# Shaping a minibinder against a Streptomyces DUF2771 protein

A phenylalanine, the only aromatic residue at the site, sat on a strand among oily side chains, beside a loop carrying two prolines. It belonged to our target, a DUF2771 domain-containing protein from Streptomyces sp. AJS327. Every verdict on binding came from assessing a predicted interface, so structures and outcomes alike were computed, not measured.

The target sequence: MRTATAVGAVSLGLLALSACDKPTPVSTVTVGSDSASVEAACYDDGGTVLTLSKSKESQQELRDCLEKDGGKLTASTTDKVRVGVEPGTADSGWLLFVDGAPLEAPTKKSYRSFDAKELLERTDPTSGQSLPKKEATISVVQADGTKIEGVWNVTLKNDDA

The starting design, a 63-residue minibinder: GDDEAKEKIEGFDDYLAFTIEMLKGLKKSNDEKSKELYYETLYRLVKNLKKFIKEFKELLKQQ

Folding the sequences together gives this model.
Amino acid sequence: MRTATAVGAVSLGLLALSACDKPTPVSTVTVGSDSASVEAACYDDGGTVLTLSKSKESQQELRDCLEKDGGKLTASTTDKVRVGVEPGTADSGWLLFVDGAPLEAPTKKSYRSFDAKELLERTDPTSGQSLPKKEATISVVQADGTKIEGVWNVTLKNDDA
Amino acid sequence: GDDEAKEKIEGFDDYLAFTIEMLKGLKKSNDEKSKELYYETLYRLVKNLKKFIKEFKELLKQQ
């Protein structure tokens, strides 16, 4: 089957696909045996998508990226949530956001493991108790200082809520 | 060594710069979502500062 004729037809199909949007680097989130590999919600061929500043405009641009649809997974609060990024993302540096807020300092590692409890719970400011969230959107944010170069989103549904 | 300490300081400095810019921008908005993000970001900043101090002191003891 894979003959010169099939190659010809496939070549035409590949040209049509190449005329579509260029794929972005992928980030992968894994919980147990399940994973979501996603393209960026915001990405500009490795360049700066936005520079975070004190302006409302830059904050809204970031929020718009963080609110775009992405991958979906289910996790229990006792799970590990593993995040893998491509070498270019690791080389620039990236940090994890949870529901629009940065979780911790940036890293240049291509792989990080997080406790799902830290992602799926928040502290109630009134009671001081940790409260479960029905879901949380985690985001890989590739950044060089305040220059944001890419955003990848995955929503974790809380199996324990 | 000195390289581990320098890297840890630089990483936390980047986090501070990023987070402070977010807080400044969020403070200018009056919608409820921006207020929630402001306090959550500030809460995490304080938590991460305490963690950084503890970990940096431990790193210095190993040198």
């Amino acid at each position: 089957m894979r003959t010169a004729t099939a190659v010809g037809a496939v070549s035409l199909g590949l040209l049509a696909l190449s005329a579509c949007d260029k794929p972005t680097p992928v980030s992968t989130v894994t919980v147990g045996s399940d994973s979501a590999s996603v393209e960026a919600a915001c990405y500009d061929d490795g360049g700066t998508v936005l520079t975070l500043s004190k302006s409302k405009e830059s904050q809204q641009e970031l929020r718009d990226c963080l609110e775009k649809d992405g991958g979906k997974l289910t996790a229990s609060t006792t799970d590990k949530v593993r995040v893998g990024v491509e070498p270019g993302t690791a080389d620039s540096g990236w940090l994890l956001f949870v529901d629009g807020a940065p979780l911790e300092a940036p890293t240049k590692k291509s792989y990080r493991s997080f406790d799902a409890k830290e992602l799926l719970e928040r502290t109630d400011p009134t009671s001081g108790q940790s409260l479960p969230k029905k879901e949380a959107t985690i985001s890989v944010v590739q950044a060089d200082g305040t220059k944001i170069e890419g955003v990848w989103n995955v929503t974790l549904k809380n199996d324990d809520a | 060594g000195d390289d581990e300490a320098k890297e840890k300081i630089e990483g936390f400095d980047d986090y501070l710069a990023f987070t402070i810019e977010m807080l400044k921008g969020l403070k200018k908005s009056n919608d409820e979502k921006s207020k929630e993000l402001y306090y959550e970001t500030l809460y995490r900043l304080v938590k991460n500062l305490k963690k950084f101090i503890k970990e940096f002191k431990e790193l210095l003891k190993q040198q």

On the binder's first helix, F18 lay against that phenylalanine, target F97, along with target L52, L95, A143 and I148. Binder Y15 rested on the target loop running from D99 to P106, which the second helix also touched. At each step, a script made one mutation in the current lead, initially the starting design.

## Step 1: N48H

The N48H change decreased the binder's predicted affinity. The asparagine, on the second helix, had hydrogen-bonded to the backbone of target L103, whereas histidine leaned on target E104. The loose contact was probably a poor trade for a well-placed amide.

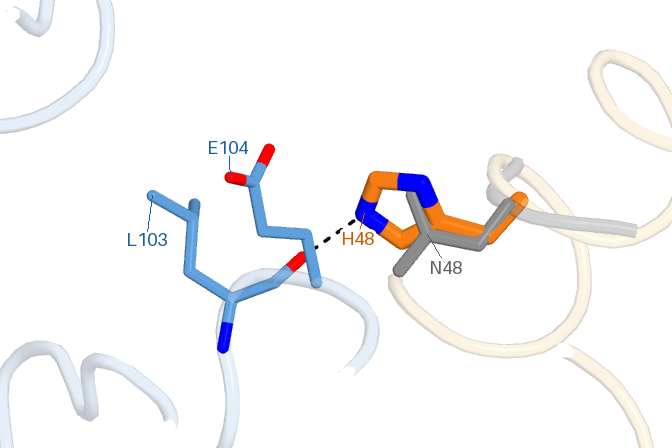
N48H near target L103 and E104, with the old side chain gray, the new one orange and target residues blue, as in all the close-ups. Dashes in these pictures mark polar contacts in a single prediction; the text follows the consensus of the predictions, so the two can differ.

## Step 2: E21D

The E21D variant showed poorer predicted binding. From the first helix, glutamate had reached target L52 and T146 and hydrogen-bonded to the backbone of target K54. Aspartate lost those contacts and settled against target S53, though its backbone bond to target Q59 survived. With charge unchanged, shorter reach was a likely cause.

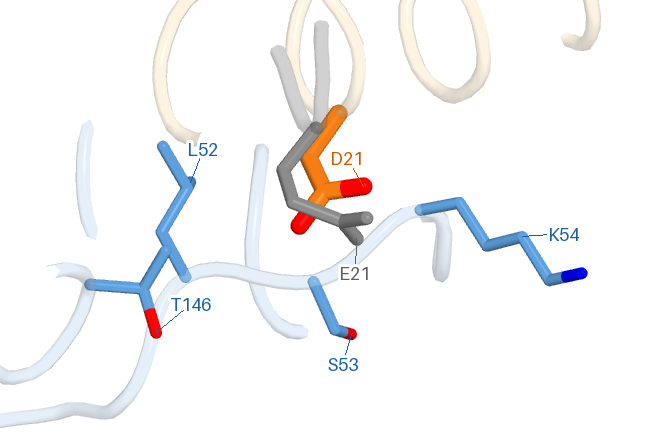
E21D with target L52, S53, K54 and T146.

## Step 3: G25T

Carrying G25T, the binder was expected to bind worse than the current lead. This first-helix glycine had only grazed target K54 and Q59. Threonine bonded to the K54 backbone and pressed on target K56 and Q59, but binder E21, M22 and K24 each lost a contact. The added bulk may have nudged the helix out of place.

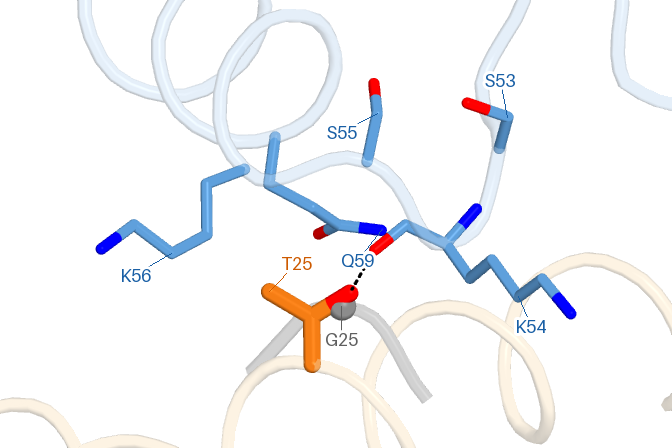
G25T with target S53, K54, S55, K56 and Q59.

## Step 4: K47Q

Against the target, the modelled K47Q variant performed on par with the current lead. The lysine, on the second helix, had just brushed target E118, and glutamine found no lasting partner. That charge apparently mattered little, and the starting design stayed in place.

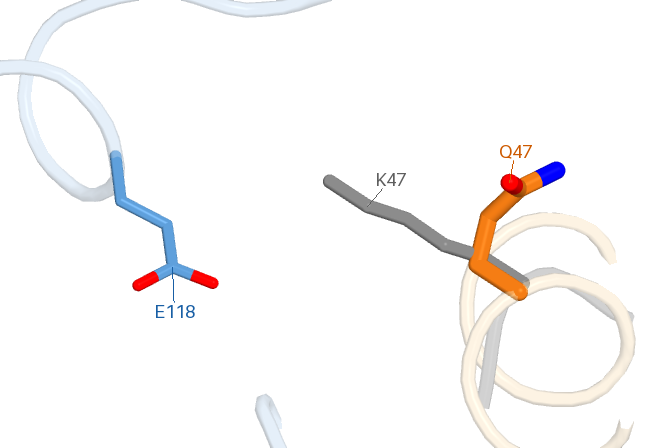
K47Q beside target E118.

## Step 5: T41Y

For T41Y, the model pointed to severely impaired binding. The threonine had sat on the second helix against target P102. With tyrosine there, the binder could not be placed reliably, so its contacts were unknown. Plausibly, the large ring had no room against the loop.

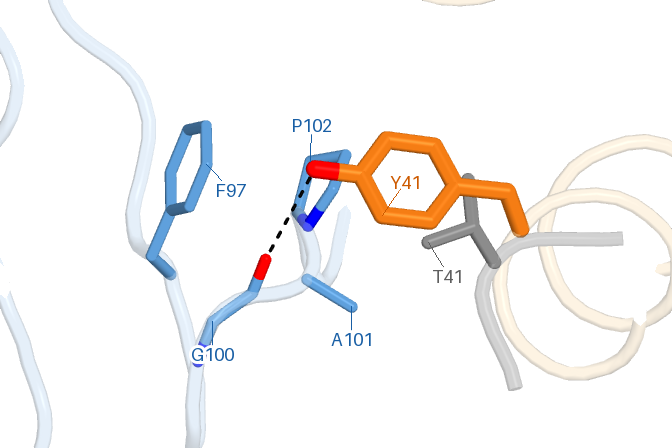
T41Y with target F97, G100, A101 and P102.

## Step 6: K24D

Within the binder, K24D lowered the predicted affinity. The first-helix lysine had lain against target K54; aspartate kept that contact and added a salt bridge. Binder K28 and K47 also gained polar contacts, while binder E21 left target T146. These changes did not readily explain the decline, though aspartate's poor fit in helices may have contributed.

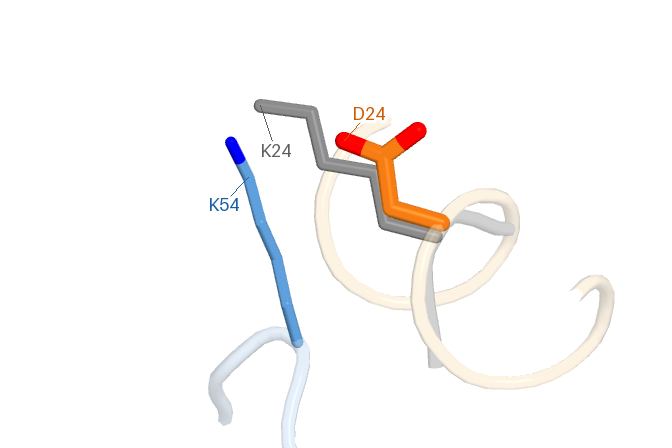
K24D beside target K54.

## Step 7: F18Y

The F18Y variant showed weaker computed binding. Phenylalanine had nestled among target L52, L95, F97, A143 and I148. Tyrosine kept only L95 from that group and picked up target G145. A hydroxyl is costly to bury without a hydrogen-bond partner, and it probably pushed the ring out of this oily pocket.

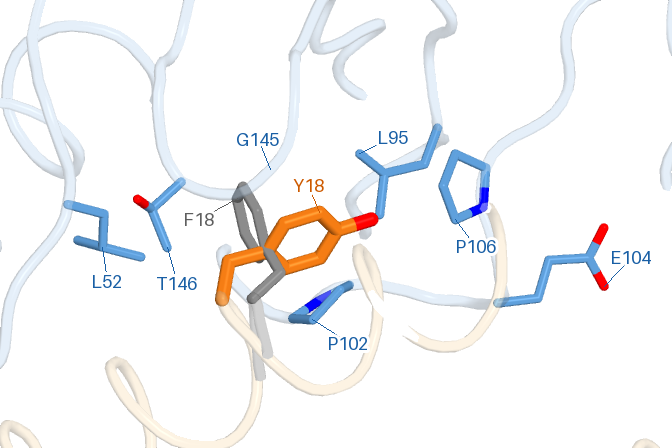
F18Y with target L52, L95, P102, E104, P106, G145 and T146.

## Step 8: L37F

With L37F, the binder was predicted to bind far worse than the current lead. The leucine, one turn from T41 on the second helix, had rested on target G100. The variant yielded no trustworthy arrangement of the complex. As in step 5, an aromatic ring may have been too bulky beside this loop.

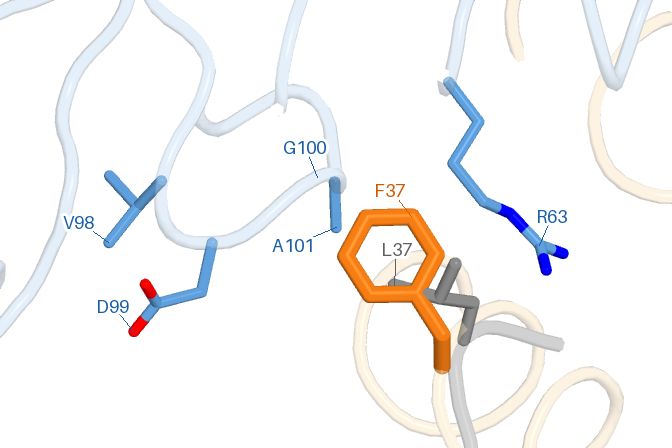
L37F, laid onto the earlier design's pose, with target R63, V98, D99, G100 and A101.

## Step 9: K24L

In the prediction, K24L performed about as well as the current lead. Leucine lay against target K54 just as lysine had, with small contact shifts nearby. Position 24 seemed not to need its positive charge, but nothing was gained and the mutation was not kept.

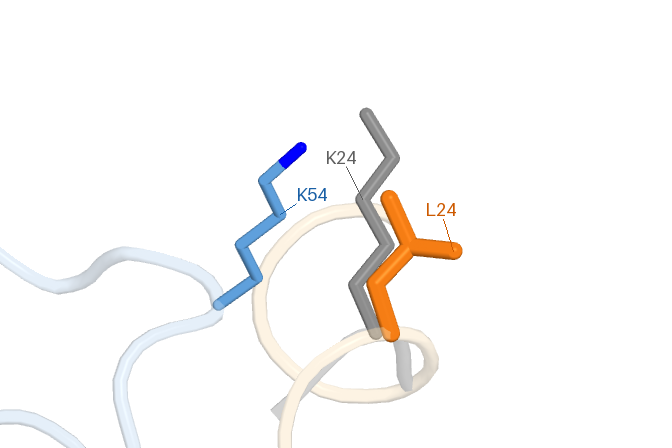
K24L beside target K54.

## Step 10: E21F

Model output for E21F indicated improved binding. The ring gave up glutamate's contacts with target T146 and the K54 backbone, but retained target L52 and the backbone bond to target Q59. It also spread over target S53, S58, Q59 and L62. On the second helix, binder Y39 and E40 gained target P125 and R122, respectively.

A broad nonpolar face probably suited the space between the two target leucines better than an acid, whether long or short. This variant became the current lead.

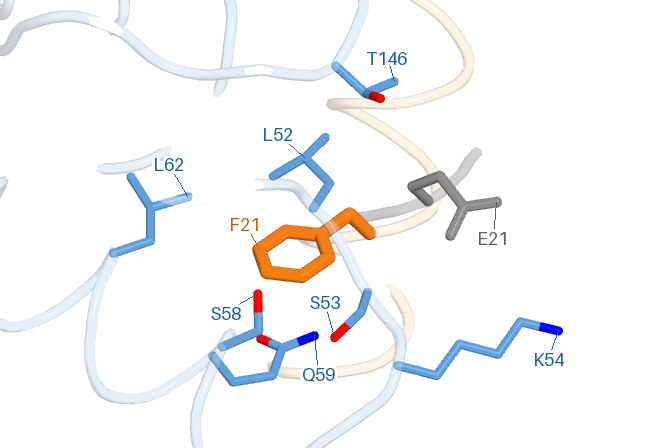
E21F with target L52, S53, K54, S58, Q59, L62 and T146.

## Step 11: E36M

The E36M change reduced the binder's expected affinity. At this second-helix position, both glutamate and methionine made only glancing contact with target R122, but binder F21 lost its packing against target S58, Q59 and L62. Removing an acid near the arginine may have loosened the fit, although the link to F21 was unclear.

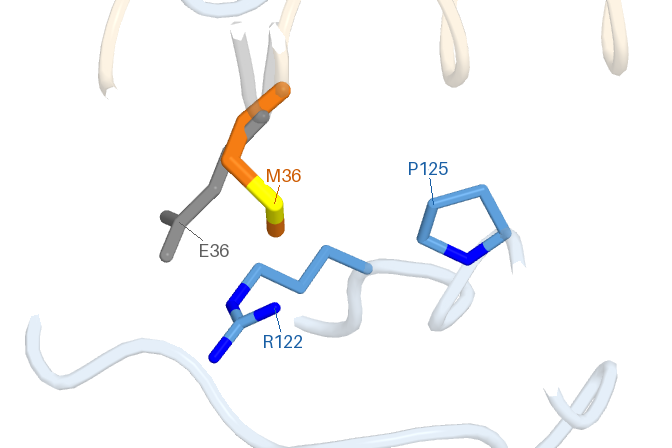
E36M with target R122 and P125.

## Step 12: R44N

The R44N variant showed poorer binding in the model. Arginine had stretched from the second helix along target L103. Asparagine bonded to the backbone of target P102 instead, while binder D14, F18 and F21 lost target P106, L95 and S58, respectively. The long side chain probably helped seat the whole binder.

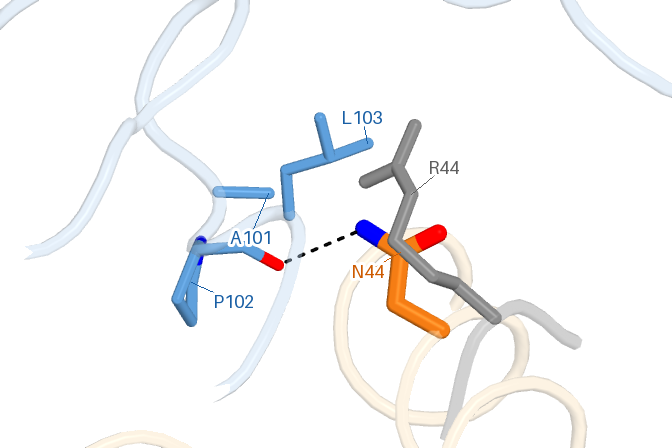
R44N with target A101, P102 and L103.

## Step 13: E40H

Carrying E40H, the binder was expected to bind much worse than the current lead. This second-helix glutamate had lain against target R122 and hydrogen-bonded to the backbone of target T123. Histidine did neither, merely skimming that strand. Binder E36 formed a salt bridge with R122, but that apparently could not replace the lost anchor.

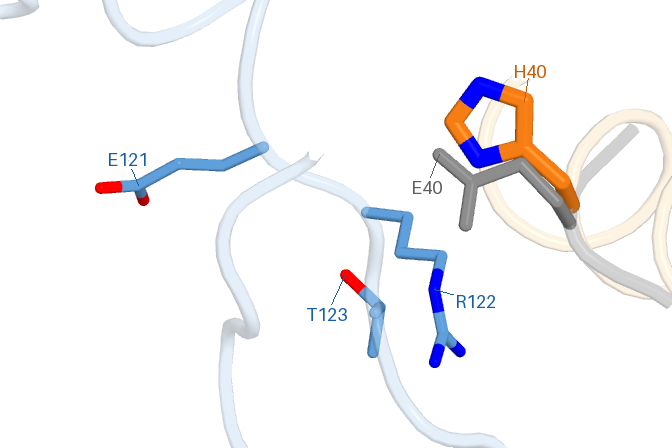
E40H with target E121, R122 and T123.

## Step 14: Y15H

Against the target, the modelled Y15H variant fell far below the current lead. Histidine touched target P102, E104 and A105, as tyrosine had, and even added a hydrogen bond to the E104 backbone. However, binder F18 lost target A143, and binder F21 lost target S58 and Q59. A smaller, more polar ring may have supported the first helix less well.

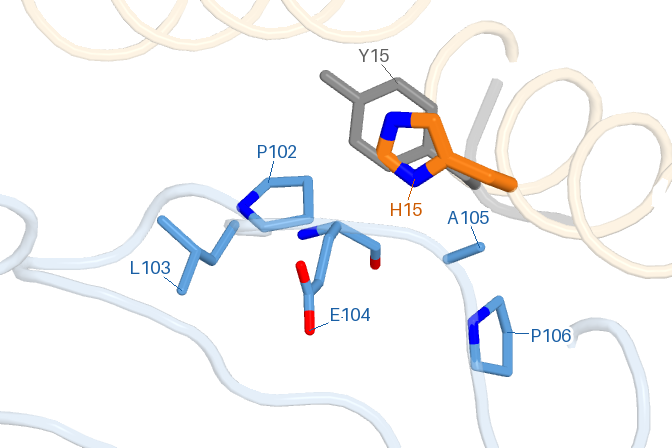
Y15H with target P102, L103, E104, A105 and P106.

## Step 15: F12H

For F12H, the model reported greatly impaired binding. Neither ring did more than graze target A105, so direct contacts did not explain the drop. Further along the first helix, binder F21 slipped off target S58, Q59 and L62. Perhaps F12 had helped hold the binder's own shape.

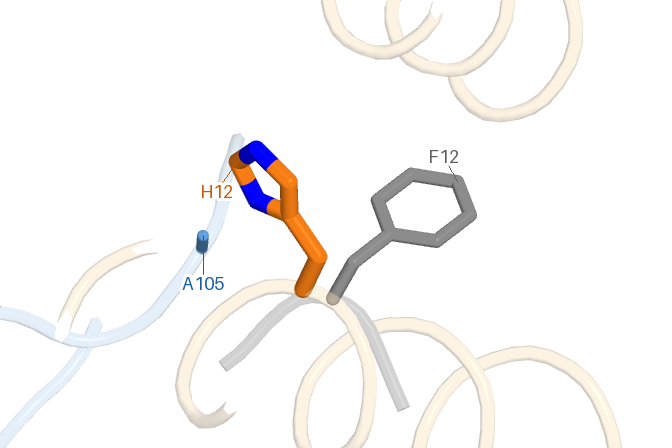
F12H beside target A105.

## Step 16: L37N

Within the binder, L37N sharply decreased the predicted affinity. In the current lead, leucine only brushed target D99 and A101. Asparagine settled on target G100, while binder D14, F18 and F21 each lost a contact. Taken with step 8, this suggested a need for a nonpolar side chain of moderate size.

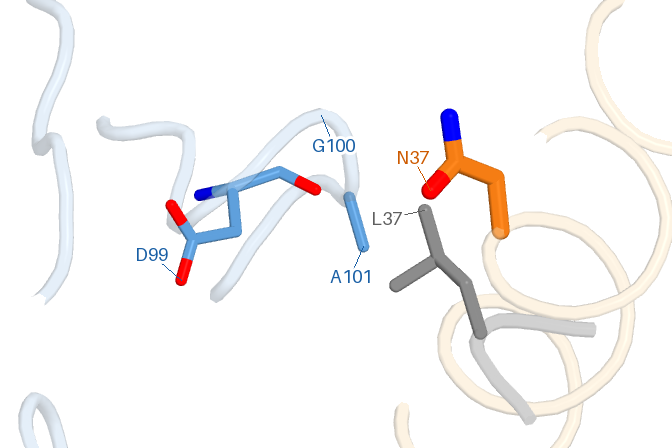
L37N with target D99, G100 and A101.

## Step 17: D14T

The D14T variant showed better predicted binding. Both side chains rested on target P106 and G145, so the contacts alone gave no explanation. Threonine offers a methyl group and carries no charge, which may have made it cheaper to tuck this part of the first helix against a proline. D14T joined E21F in the current lead.

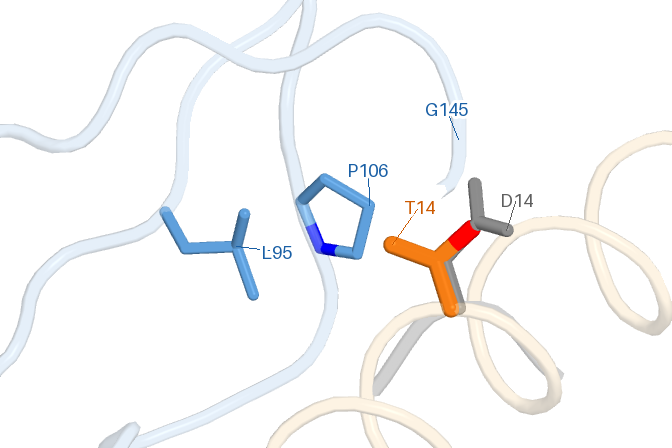
D14T with target L95, P106 and G145.

## Step 18: K24E

With K24E, the binder was predicted to bind much like the current lead. Lysine had been at the fringe of target Q59, and glutamate only skimmed target K54 and Q59. Reversing the charge brought no evident benefit, so lysine stayed. Since glutamate was tolerated, the decline in step 6 probably reflected something other than negative charge alone.

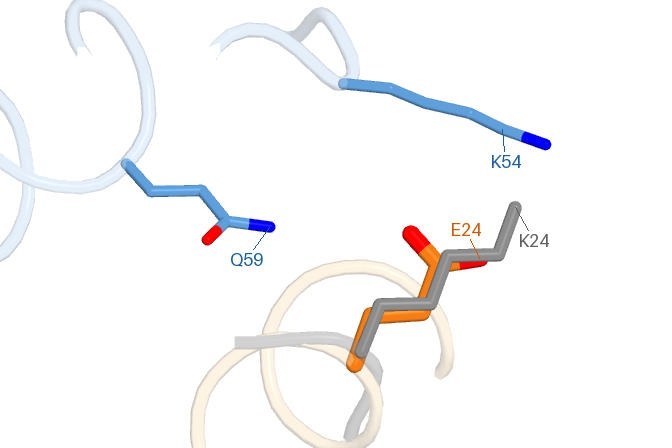
K24E with target K54 and Q59.

## Step 19: Y15F

Against the target, Y15F was computed to outperform the current lead. Phenylalanine preserved the contacts with target P102, E104 and A105, and binder R44 gained hydrogen bonds to the backbone of target V98, A101 and P102. Alongside the histidine result, this suggested that a fully nonpolar ring sat best here, perhaps letting the loop settle against the arginine. The mutation was kept.

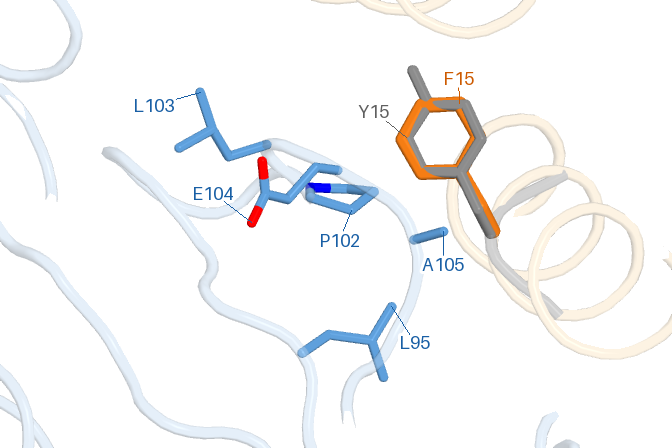
Y15F with target L95, P102, L103, E104 and A105.

## The resulting design

The best design overall was D14T+Y15F+E21F. Its predicted binding was far better than that of the starting design, and its interface was modelled with confidence.

Its sequence: GDDEAKEKIEGFDTFLAFTIFMLKGLKKSNDEKSKELYYETLYRLVKNLKKFIKEFKELLKQQ

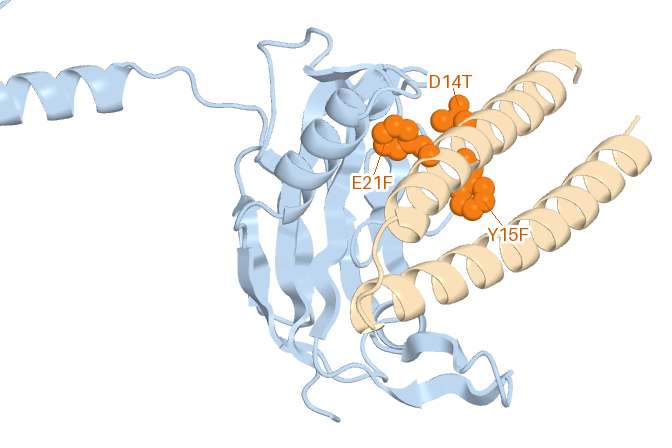
The final complex, with the target pale blue, the binder pale orange and the side chains that differ from the start as orange spheres.

## What this target wanted from a binder

On the binder's first helix, the predictions favored three phenylalanines. F15 covered target P102, E104 and A105; F18 filled the pocket of target L52, L95, F97, V141, A143 and I148; and F21 reached from target L52 to L62. Beside target P106, they preferred neutral threonine to aspartate at binder position 14. Binder F12 was also worth keeping, despite hardly meeting the target.

On the second helix, they favored polar side chains able to reach the target's backbone: binder E40 for target T123, binder R44 for target V98, A101 and P102, and binder N48 for target L103. An acid at binder position 36 ended up paired with target R122. Binder L37 and T41, close against the loop, did better than the replacements tried.

The predictions argued against aromatic bulk at binder positions 37 and 41, threonine in place of G25, more polar rings at 12, 15 and 18, and asparagine at 37. Positions 24 and 47 looked more forgiving, apart from aspartate at 24. A new hydrogen bond or salt bridge did not by itself signal better predicted binding, and often came with lost packing elsewhere.